Designing a minibinder against a bacterial MOSC domain protein

Our target is a putative MOSC domain-containing protein from bacteria, and the sequence we use may be just one domain of it.

Target: MDPAYARPGDTVSLADGYPLLLTSLSSLDALNSLIAADGPSAEGPVPMGRFRPNLVVSGSAPWAEDGWGRVRIGEVLFRVTKPCGRCVVTTVDQATAVRGKEPLRTLARHRRRDGKAMFGMNLVPESAGSVRVGDRLTVVGAGGAGAVA

We begin with a minibinder of 71 residues: QKKKKGYIYLEIIDPKYRNKKGILYYPRFIIYFYKDDDGDDVIHIIPKKNENGDDEISDDELEKIIKRIRR

This is the structural model for those sequences.
């Protein structure tokens, strides 16, 4: 990837065309529990870095982000648009470059939607401001049909 | 509509996936990724609209905004 690319819609880490990815520590923990339960594998637990998130939240219930429609994080209001489909890139160990089956195998079994393995939620900003480490996340609007299923 | 609590840990993808200055252009906003003086990641959302919705931030104006954000 040429680091000089800076236009909206370029192939920078925006697989779905959204600028920011939110993930949850509790959802990752739940995923890693499923990975361990699905069989004897040397691949778990997977680190959050496999998903390359921009924002990582703690303190919510597992998968609560599926029901969020609008959130405030620090100074910024965000619209939560849709779940992020994950691909084979997440199965590559970032330290060794060795490709495995997880987390994609387990996500495909338990988090499939519209034929895609889902982890994380795409965000679009709706206001100016800053988001910093330690800022609070507040849910200010539920998602449509996906609210806390 | 009432707020719910949550805390974040911010992990920002290296600016290599944006331009070298940590800038990503998106409709209505410019998203600026940087590390503050403590080395902590920051995401800053800069509006690029005038009141009519046109993109009006020049490169010089953006550079001034960025310098002010970083001190």
């Amino acid at each position: 990837m040429d680091p000089a690319y800076a236009r909206p819609g370029d192939t920078v880490s925006l697989a779905d065309g959204y600028p920011l990815l939110l993930t949850s520590l509790s959802s990752l923990d739940a995923l890693n529990s499923l990975i361990a339960a699905d069989g004897p594998s040397a691949e778990g637990p997977v680190p959050m870095g496999r998903f390359r998130p921009n924002l990582v939240v703690s303190g919510s219930a597992p998968w609560a982000e599926d029901g969020w429609g609008r959130v405030r994080i620090g100074e910024v209001l965000f619209r939560v648009t849709k779940p992020c489909g994950r691909c084979v890139v997440t199965t590559v160990d970032q330290a060794t470059a060795v490709r495995g089956k997880e987390p994609l195998r387990t996500l495909a079994r338990h988090r499939r939607r519209d034929g895609k393995a889902m982890f994380g939620m795409n965000l679009v900003p709706e206001s100016a401001g800053s988001v910093r480490v330690g800022d609070r996340l507040t849910v200010v609007g539920a998602g449509g049909a996906g609210a806390v299923a | 509509q009432k707020k719910k609590k949550g805390y974040i840990y911010l992990e920002i993808i290296d600016p290599k996936y944006r331009n070298k200055k940590g800038i990503l252009y998106y409709p209505r906003f410019i998203i600026y990724f940087y590390k503050d003086d403590d080395g902590d990641d920051v995401i800053h959302i800069i509006p690029k609209k005038n009141e009519n919705g046109d993109d009006e931030i020049s490169d010089d104006e953006l550079e001034k905004i960025i310098k002010r954000i970083r001190r």

The target's site combines stretches of exposed backbone, around V56 to S58 and G129 to L137, with nonpolar side chains such as P19, L55 and P125. Its arginines R52, R132 and R136 offer charged partners. All the structures and binding effects we will discuss come from computation, and none has been measured. Each trial modifies the running best and is compared with it.

Trial 1. We start with I13S and N19G. The binder's I13, in its first strand, only grazes target P53 and N54, and its loop residue N19 has no lasting contact. The variant ranks far lower, so we keep the starting design. S13 rests against target P53, while G19 touches nothing consistently. These contacts hardly explain the drop, though a smaller strand residue and a more flexible loop might loosen the fold.

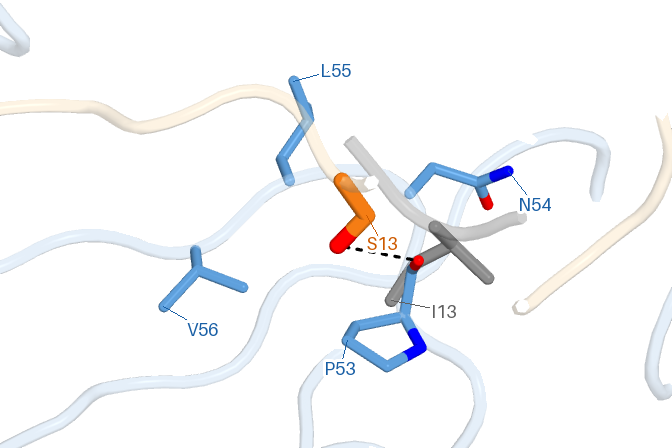
I13S near target P53 to V56, with the old binder laid onto the new pose, the old side chain gray, the new one orange and target residues blue. Throughout, dashed lines are the polar contacts of just the one model drawn; the description keeps to bonds found in a majority of the models.

Trial 2. Next come I12K and P47Q. In the binder's first strand, I12 brushes target P53 and N54, while in its fourth, P47 lies against target A128. The modelled interaction gets stronger, and this becomes the running best. K12 packs against target V56 and pairs with its backbone, whereas Q47 only skims A128. The pose also moves: binder I8 and Y9 now make the backbone hydrogen bonds to target L137 and S58 that G6 and Y7 made at the start. The first strand seems to have slid into a better register, although we cannot credit either substitution alone.

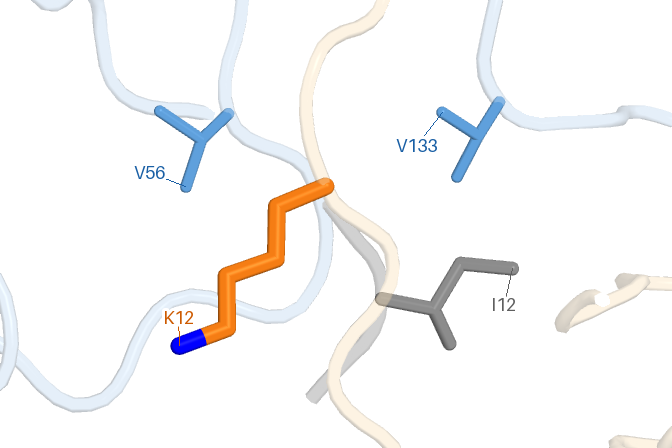
I12K with target V56 and V133, the old binder laid onto the new pose.

Trial 3. Here we make D14Y and E56I, both in binder loops. D14 hydrogen-bonds through its backbone to target N54, and E56 makes no persistent contact. The pair is predicted to be harmless, but without a gain it is not carried forward. Y14 preserves the bonding and adds packing on target P53 and V56, while I56 stays unengaged. Binder L24 loses target P19, which may offset the added packing.

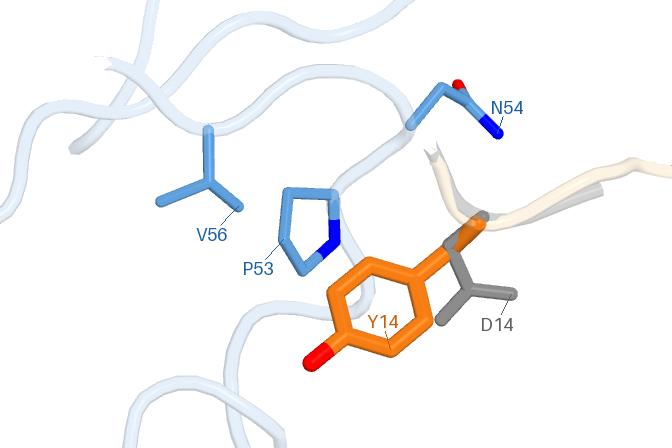
D14Y beside target P53, N54 and V56.

Trial 4. Now consider Y9E and I45V. Binder Y9 pairs with the backbone of target S58 and leans on R136. Binder I45 sits among target V76, P125 and A128 and bonds to the backbone of G129. The calculation strongly disfavors the variant and cannot place it reliably, so we have no new contacts to read. Losing an aromatic ring and shortening a well-packed side chain could each cost nonpolar contact.

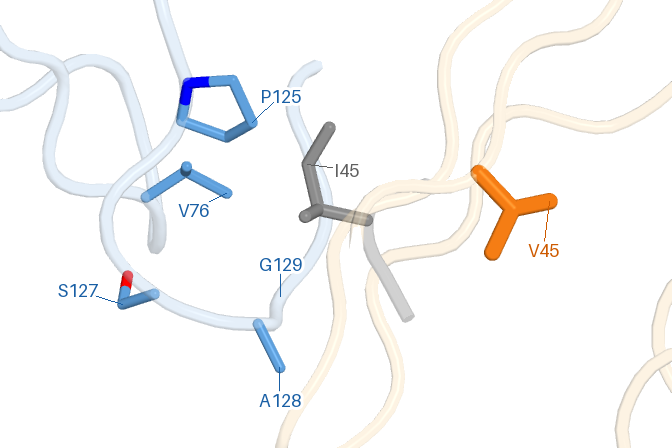
I45V near target V76, P125, A128 and G129, with the variant laid onto the earlier design's pose.

Trial 5. K12F comes with D14Q. Binder K12 packs on target V56 and bonds to its backbone, and binder D14 uses its main chain to hold target N54. The rank is essentially unchanged, and the running best stays. F12 and Q14 reproduce those contacts. Since any of these residues can offer the same backbone groups, we can infer that neither charge is essential.

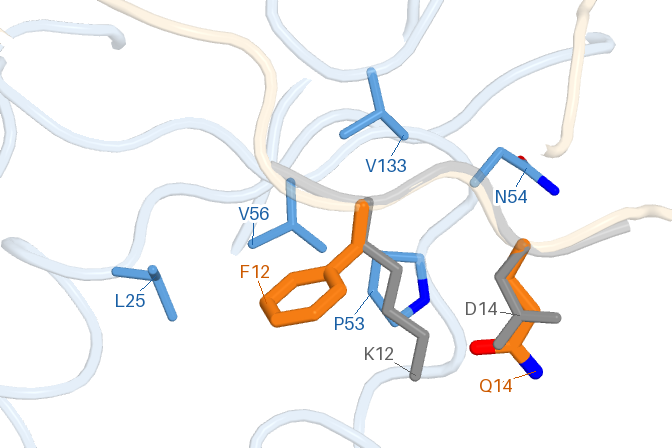
K12F and D14Q with target L25, P53, N54, V56 and V133.

Trial 6. We turn to E11T and Y26L. Binder E11 lies against target L25, V57 and S58, with hydrogen bonds to S58 and the V56 backbone. Y26, in the binder's second strand, covers target P19 and V124. The modelled interaction is about as strong as before, and we keep neither substitution. T11 retains the backbone pairing but gives up the packing and the S58 bond. L26 settles on target L14, P19 and P125, suggesting that this greasy patch accepts an aliphatic chain as well as a ring.

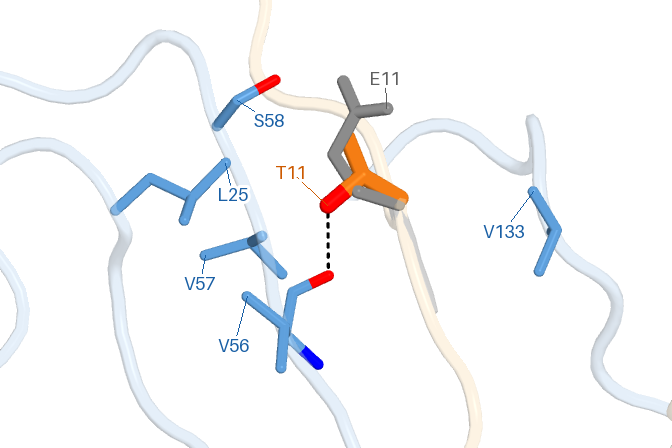
E11T beside target L25, V56, V57 and S58.

Trial 7. The substitutions are N19A and E63M. Binder N19 now just reaches target D10, and E63, in the binder's helix, has no regular partner. The effect is computed to be neutral, leaving the running best in place. A19 makes no lasting contact, and M63 meets target A4. That contact near the target's N-terminus is probably too peripheral to matter.

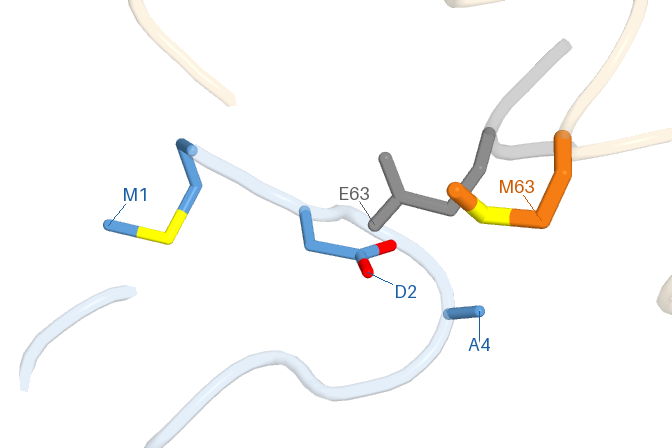
E63M near target M1, D2 and A4.

Trial 8. This trial combines D41Y and L62K. D41, in the binder's fourth strand, lightly touches target V131 to V133, while the helix residue L62 has no sustained target contact. The combination is predicted to be very harmful, and no dependable pose emerges. A lysine in place of leucine might disturb the binder's own packing, or the bulky tyrosine might be hard to accommodate. We cannot separate the two.

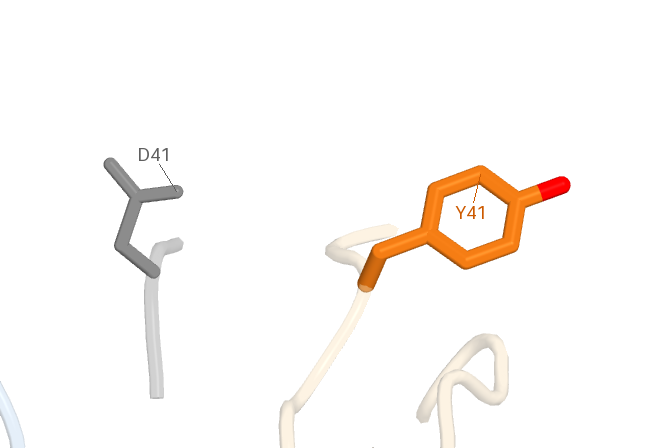
D41Y, with the variant laid onto the earlier design's pose and no target residue close enough to draw.

Trial 9. In the binder's second strand we make I23R and L24I. I23 grazes target D10, and L24 rests on target L14 and P19. The variant ranks about level with the running best and is set aside. R23 brushes target A4, with no salt bridge to D10. I24 keeps only P19, and binder F33 loses target L20, so this face seems to tolerate some repacking.

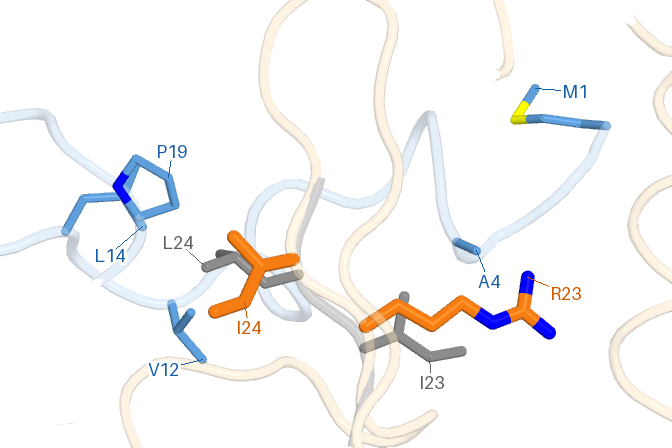
L24I and I23R with target A4, V12, L14 and P19.

Trial 10. Now we pair P27H with E56I. Both lie in binder loops, and neither old residue holds on to the target. The calculation favors this variant, which becomes the running best with both substitutions. H27 and I56 make no stable contact either, so the interface does not explain the gain. E56I brought no improvement alongside D14Y, which hints that replacing the proline eases the loop's geometry, but neither change is tested alone.

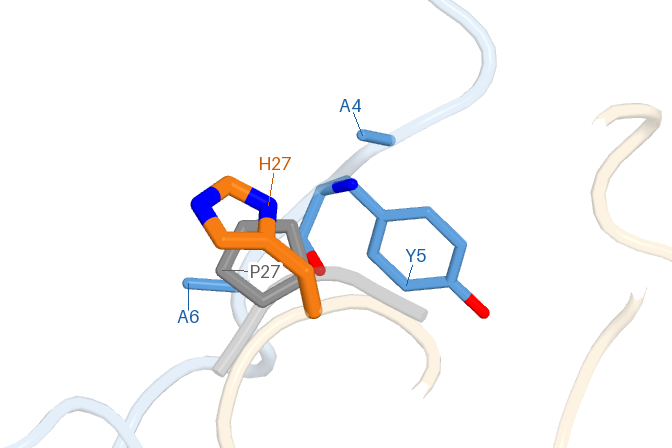
P27H near target A4, Y5 and A6.

Trial 11. D14Y returns, together with P15K. Binder D14 has its backbone bonded to target N54, while the neighboring P15 lacks a consistent contact. The pair is predicted to be harmless, and the running best stands. Y14 again lies on target P53 and V56, and K15 brushes N54. Elsewhere, binder Y17 gains target R52 and binder E11 loses target V57, so gains and losses may roughly balance.

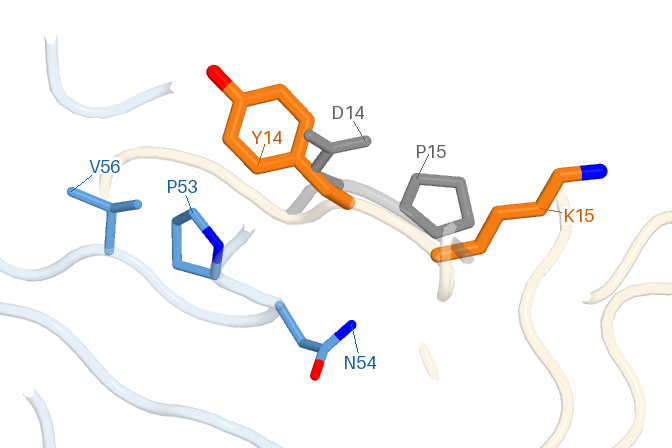
D14Y and P15K beside target P53, N54 and V56.

Trial 12. We try D14Y with Y32F. Binder D14 still bonds to target N54, and Y32, in the binder's third strand, does not engage the target. The rank hardly moves, and nothing is retained. Y14 makes its familiar contacts, F32 makes none that last, and binder I13 loses target V131. With aspartate, glutamine and tyrosine all serving about equally, position 14 appears to work mainly through its backbone.

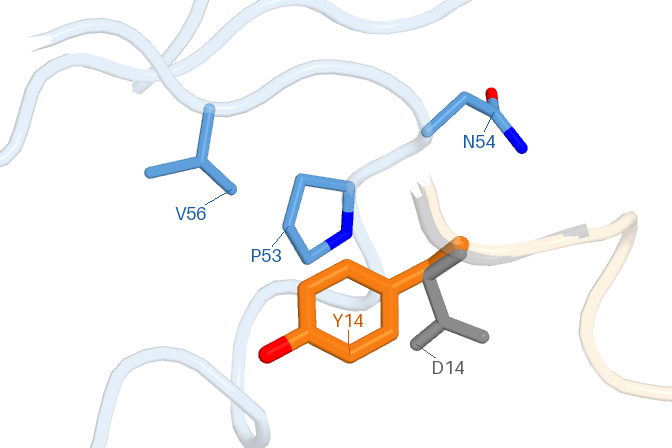
D14Y with target P53, N54 and V56.

Trial 13. Next are D41N and N52S. Binder D41 skims target V131 to V133, and the binder's loop residue N52 has no steady partner. The calculation shows no real preference, so the running best remains. Neither N41 nor S52 keeps in touch with the target. The negative charge at position 41 therefore looks dispensable, even with target R132 nearby.

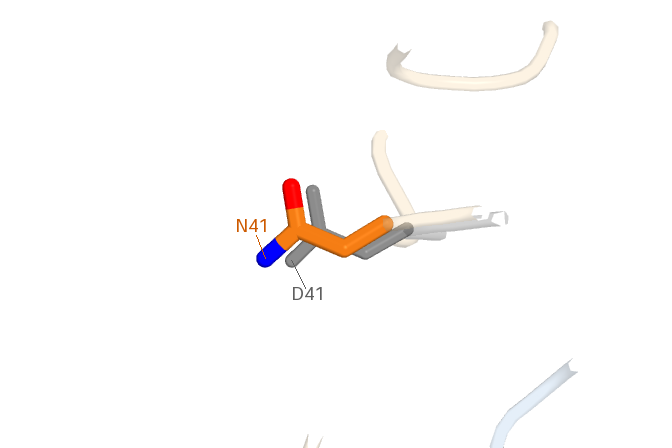
D41N, with no target residue close enough to draw.

Trial 14. Staying in the fourth strand, we make D41E and I43V. Binder D41 has only its glancing contacts, but I43 packs against target L55 and pairs with the backbone of V131. The modelled interaction holds roughly steady, and we adopt neither change. E41 grazes target R132 and V133, while V43 keeps the backbone bond and no longer reaches L55. Valine is still nonpolar and well suited to a strand, which may be enough here.

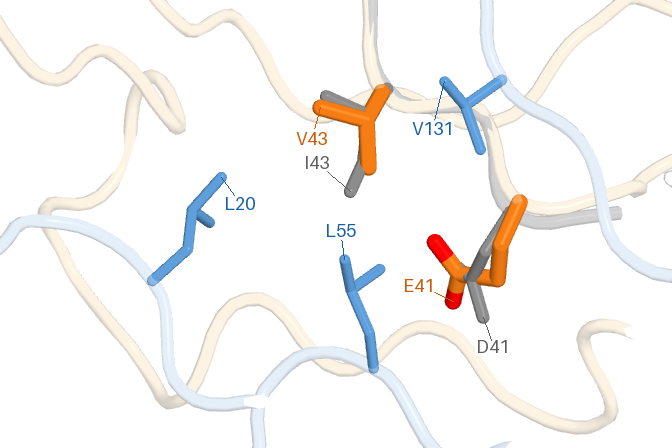
I43V and D41E with target L20, L55 and V131.

Trial 15. Here Y25D accompanies I43S. Y25, in the binder's second strand, brushes target R7, and binder I43 contacts target L55 and V131. The result is computed to be highly unfavorable. D25 finds no lasting partner, and S43 keeps the V131 backbone bond without the L55 packing. Valine lost that packing too, so a likelier cause is serine's polarity in a greasy spot, or aspartate's poor suitability for a strand.

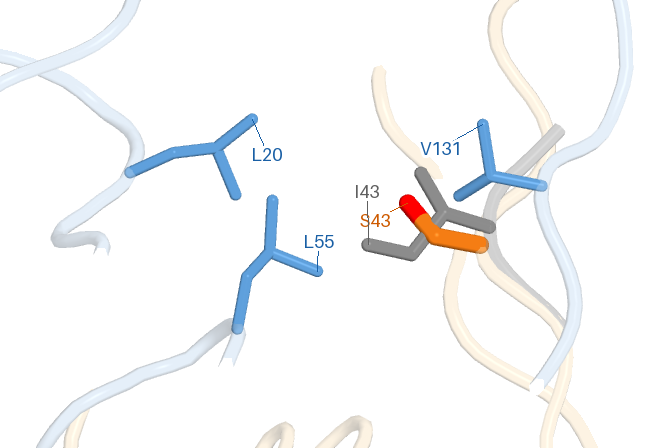
I43S among target L20, L55 and V131.

Trial 16. We now make I13Y and H27A. In the current pose, binder I13 nestles against target V131, R132 and V133, while binder H27 has no regular contact. The modelled interaction gets much weaker. Y13 only grazes target N54, L55 and V133, and A27 remains unengaged. The ring may fit poorly where isoleucine sat, though we have also undone part of an earlier favorable pair.

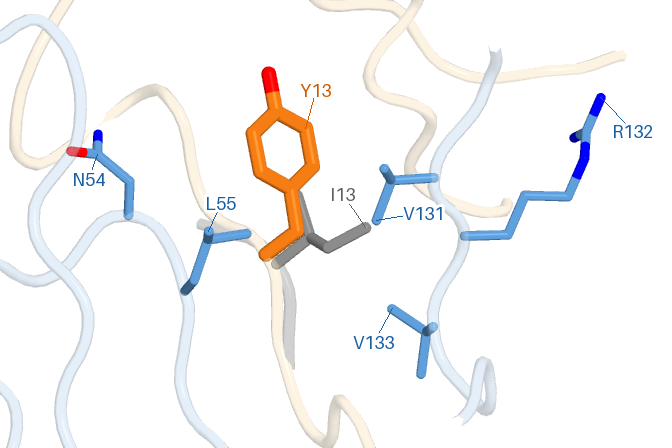
I13Y with target N54, L55 and V131 to V133.

Trial 17. I13V and I43N alter two binder isoleucines, the first packed on target V131 to V133 and the second on target L55, with a backbone bond to V131. The variant ranks far lower, and its pose is too uncertain to interpret. As with serine, a polar residue at position 43 may be unwelcome on this nonpolar surface. The shorter side chain at 13 could also contribute.

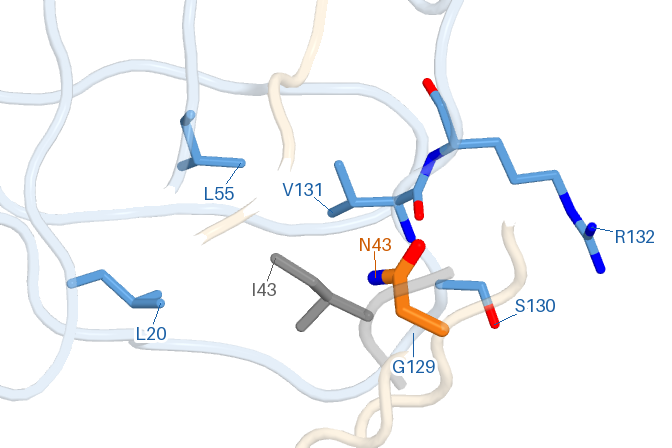
I43N near target L20, L55 and G129 to R132, with the variant laid onto the earlier design's pose.

Trial 18. K12I restores the original residue, and I43V joins it. Binder K12 holds target V56, while binder I43 engages target L55 and V131. The calculation disfavors the pair. The pose shifts, I12 loses hold of the target, and binder L10 and E11 shed packing, although V43 keeps its backbone bond. Because I43V was tolerated in trial 14, suspicion falls on position 12, where isoleucine, unlike lysine or phenylalanine, may promote a different strand register.

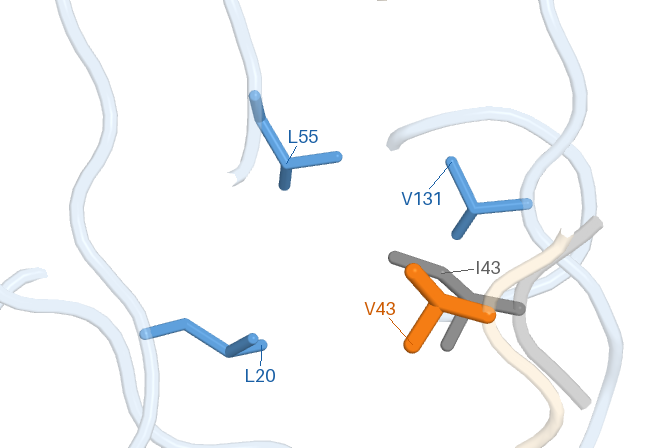
I43V beside target L20, L55 and V131.

Trial 19. Here we make V42I and E51D. V42, in the binder's fourth strand, leans on target R132, and the binder's loop residue E51 has no persistent contact. These substitutions are predicted to be harmful. I42 still lies on R132 and D51 stays unengaged, so the contacts leave the decline unexplained.

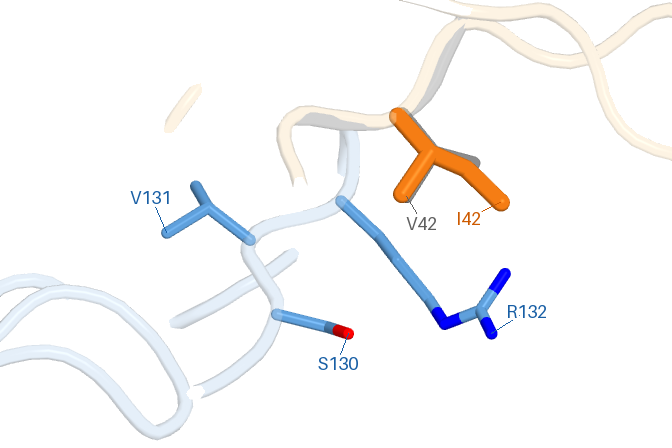
V42I next to target S130, V131 and R132.

The best design overall comes from trial 10 and carries I12K, P27H, P47Q and E56I. It ranks far higher than the start, and its interface is predicted with confidence.

Final design: QKKKKGYIYLEKIDPKYRNKKGILYYHRFIIYFYKDDDGDDVIHIIQKKNENGDDIISDDELEKIIKRIRR

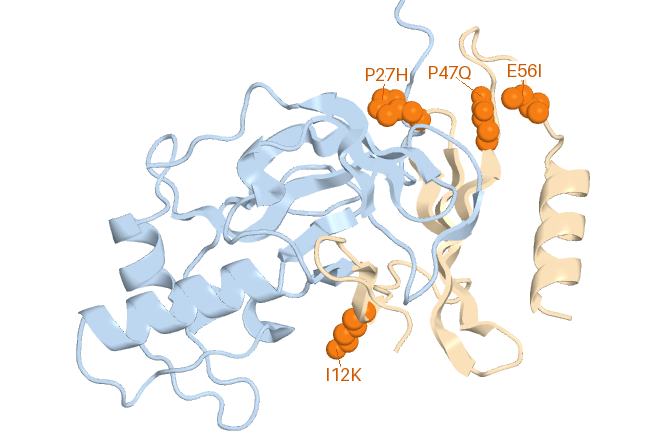
The whole final complex, with the target pale blue, the binder pale orange and the side chains that differ from the start shown as orange spheres.

So what does this target want? The predictions favor a binder that pairs with its exposed backbone. Binder residues 8 to 14 bond along target N54 to S58 and G134 to L137, while binder I43 and I45 pair with target V131 and G129. Lysine or phenylalanine serves at binder position 12, and position 14 accepts quite different side chains.

Around those bonds, the predictions favor nonpolar packing: isoleucine at binder positions 8, 13 and 45, leucine at 10, tyrosine at 9, and isoleucine or perhaps valine at 43. Binder L24, Y26, F29, I31 and F33 cover the surface around target P19, L20 and P125, and binder D36 forms a salt bridge with target R132, though several of these are never varied.

The calculations argue against isoleucine at binder position 12, polar residues at 43, replacing I13, and changing Y9 and I45 together. They also suggest care with residues such as Y25 and L62, which may support the fold. Each warning comes from paired substitutions, so it remains an inference about predicted binding.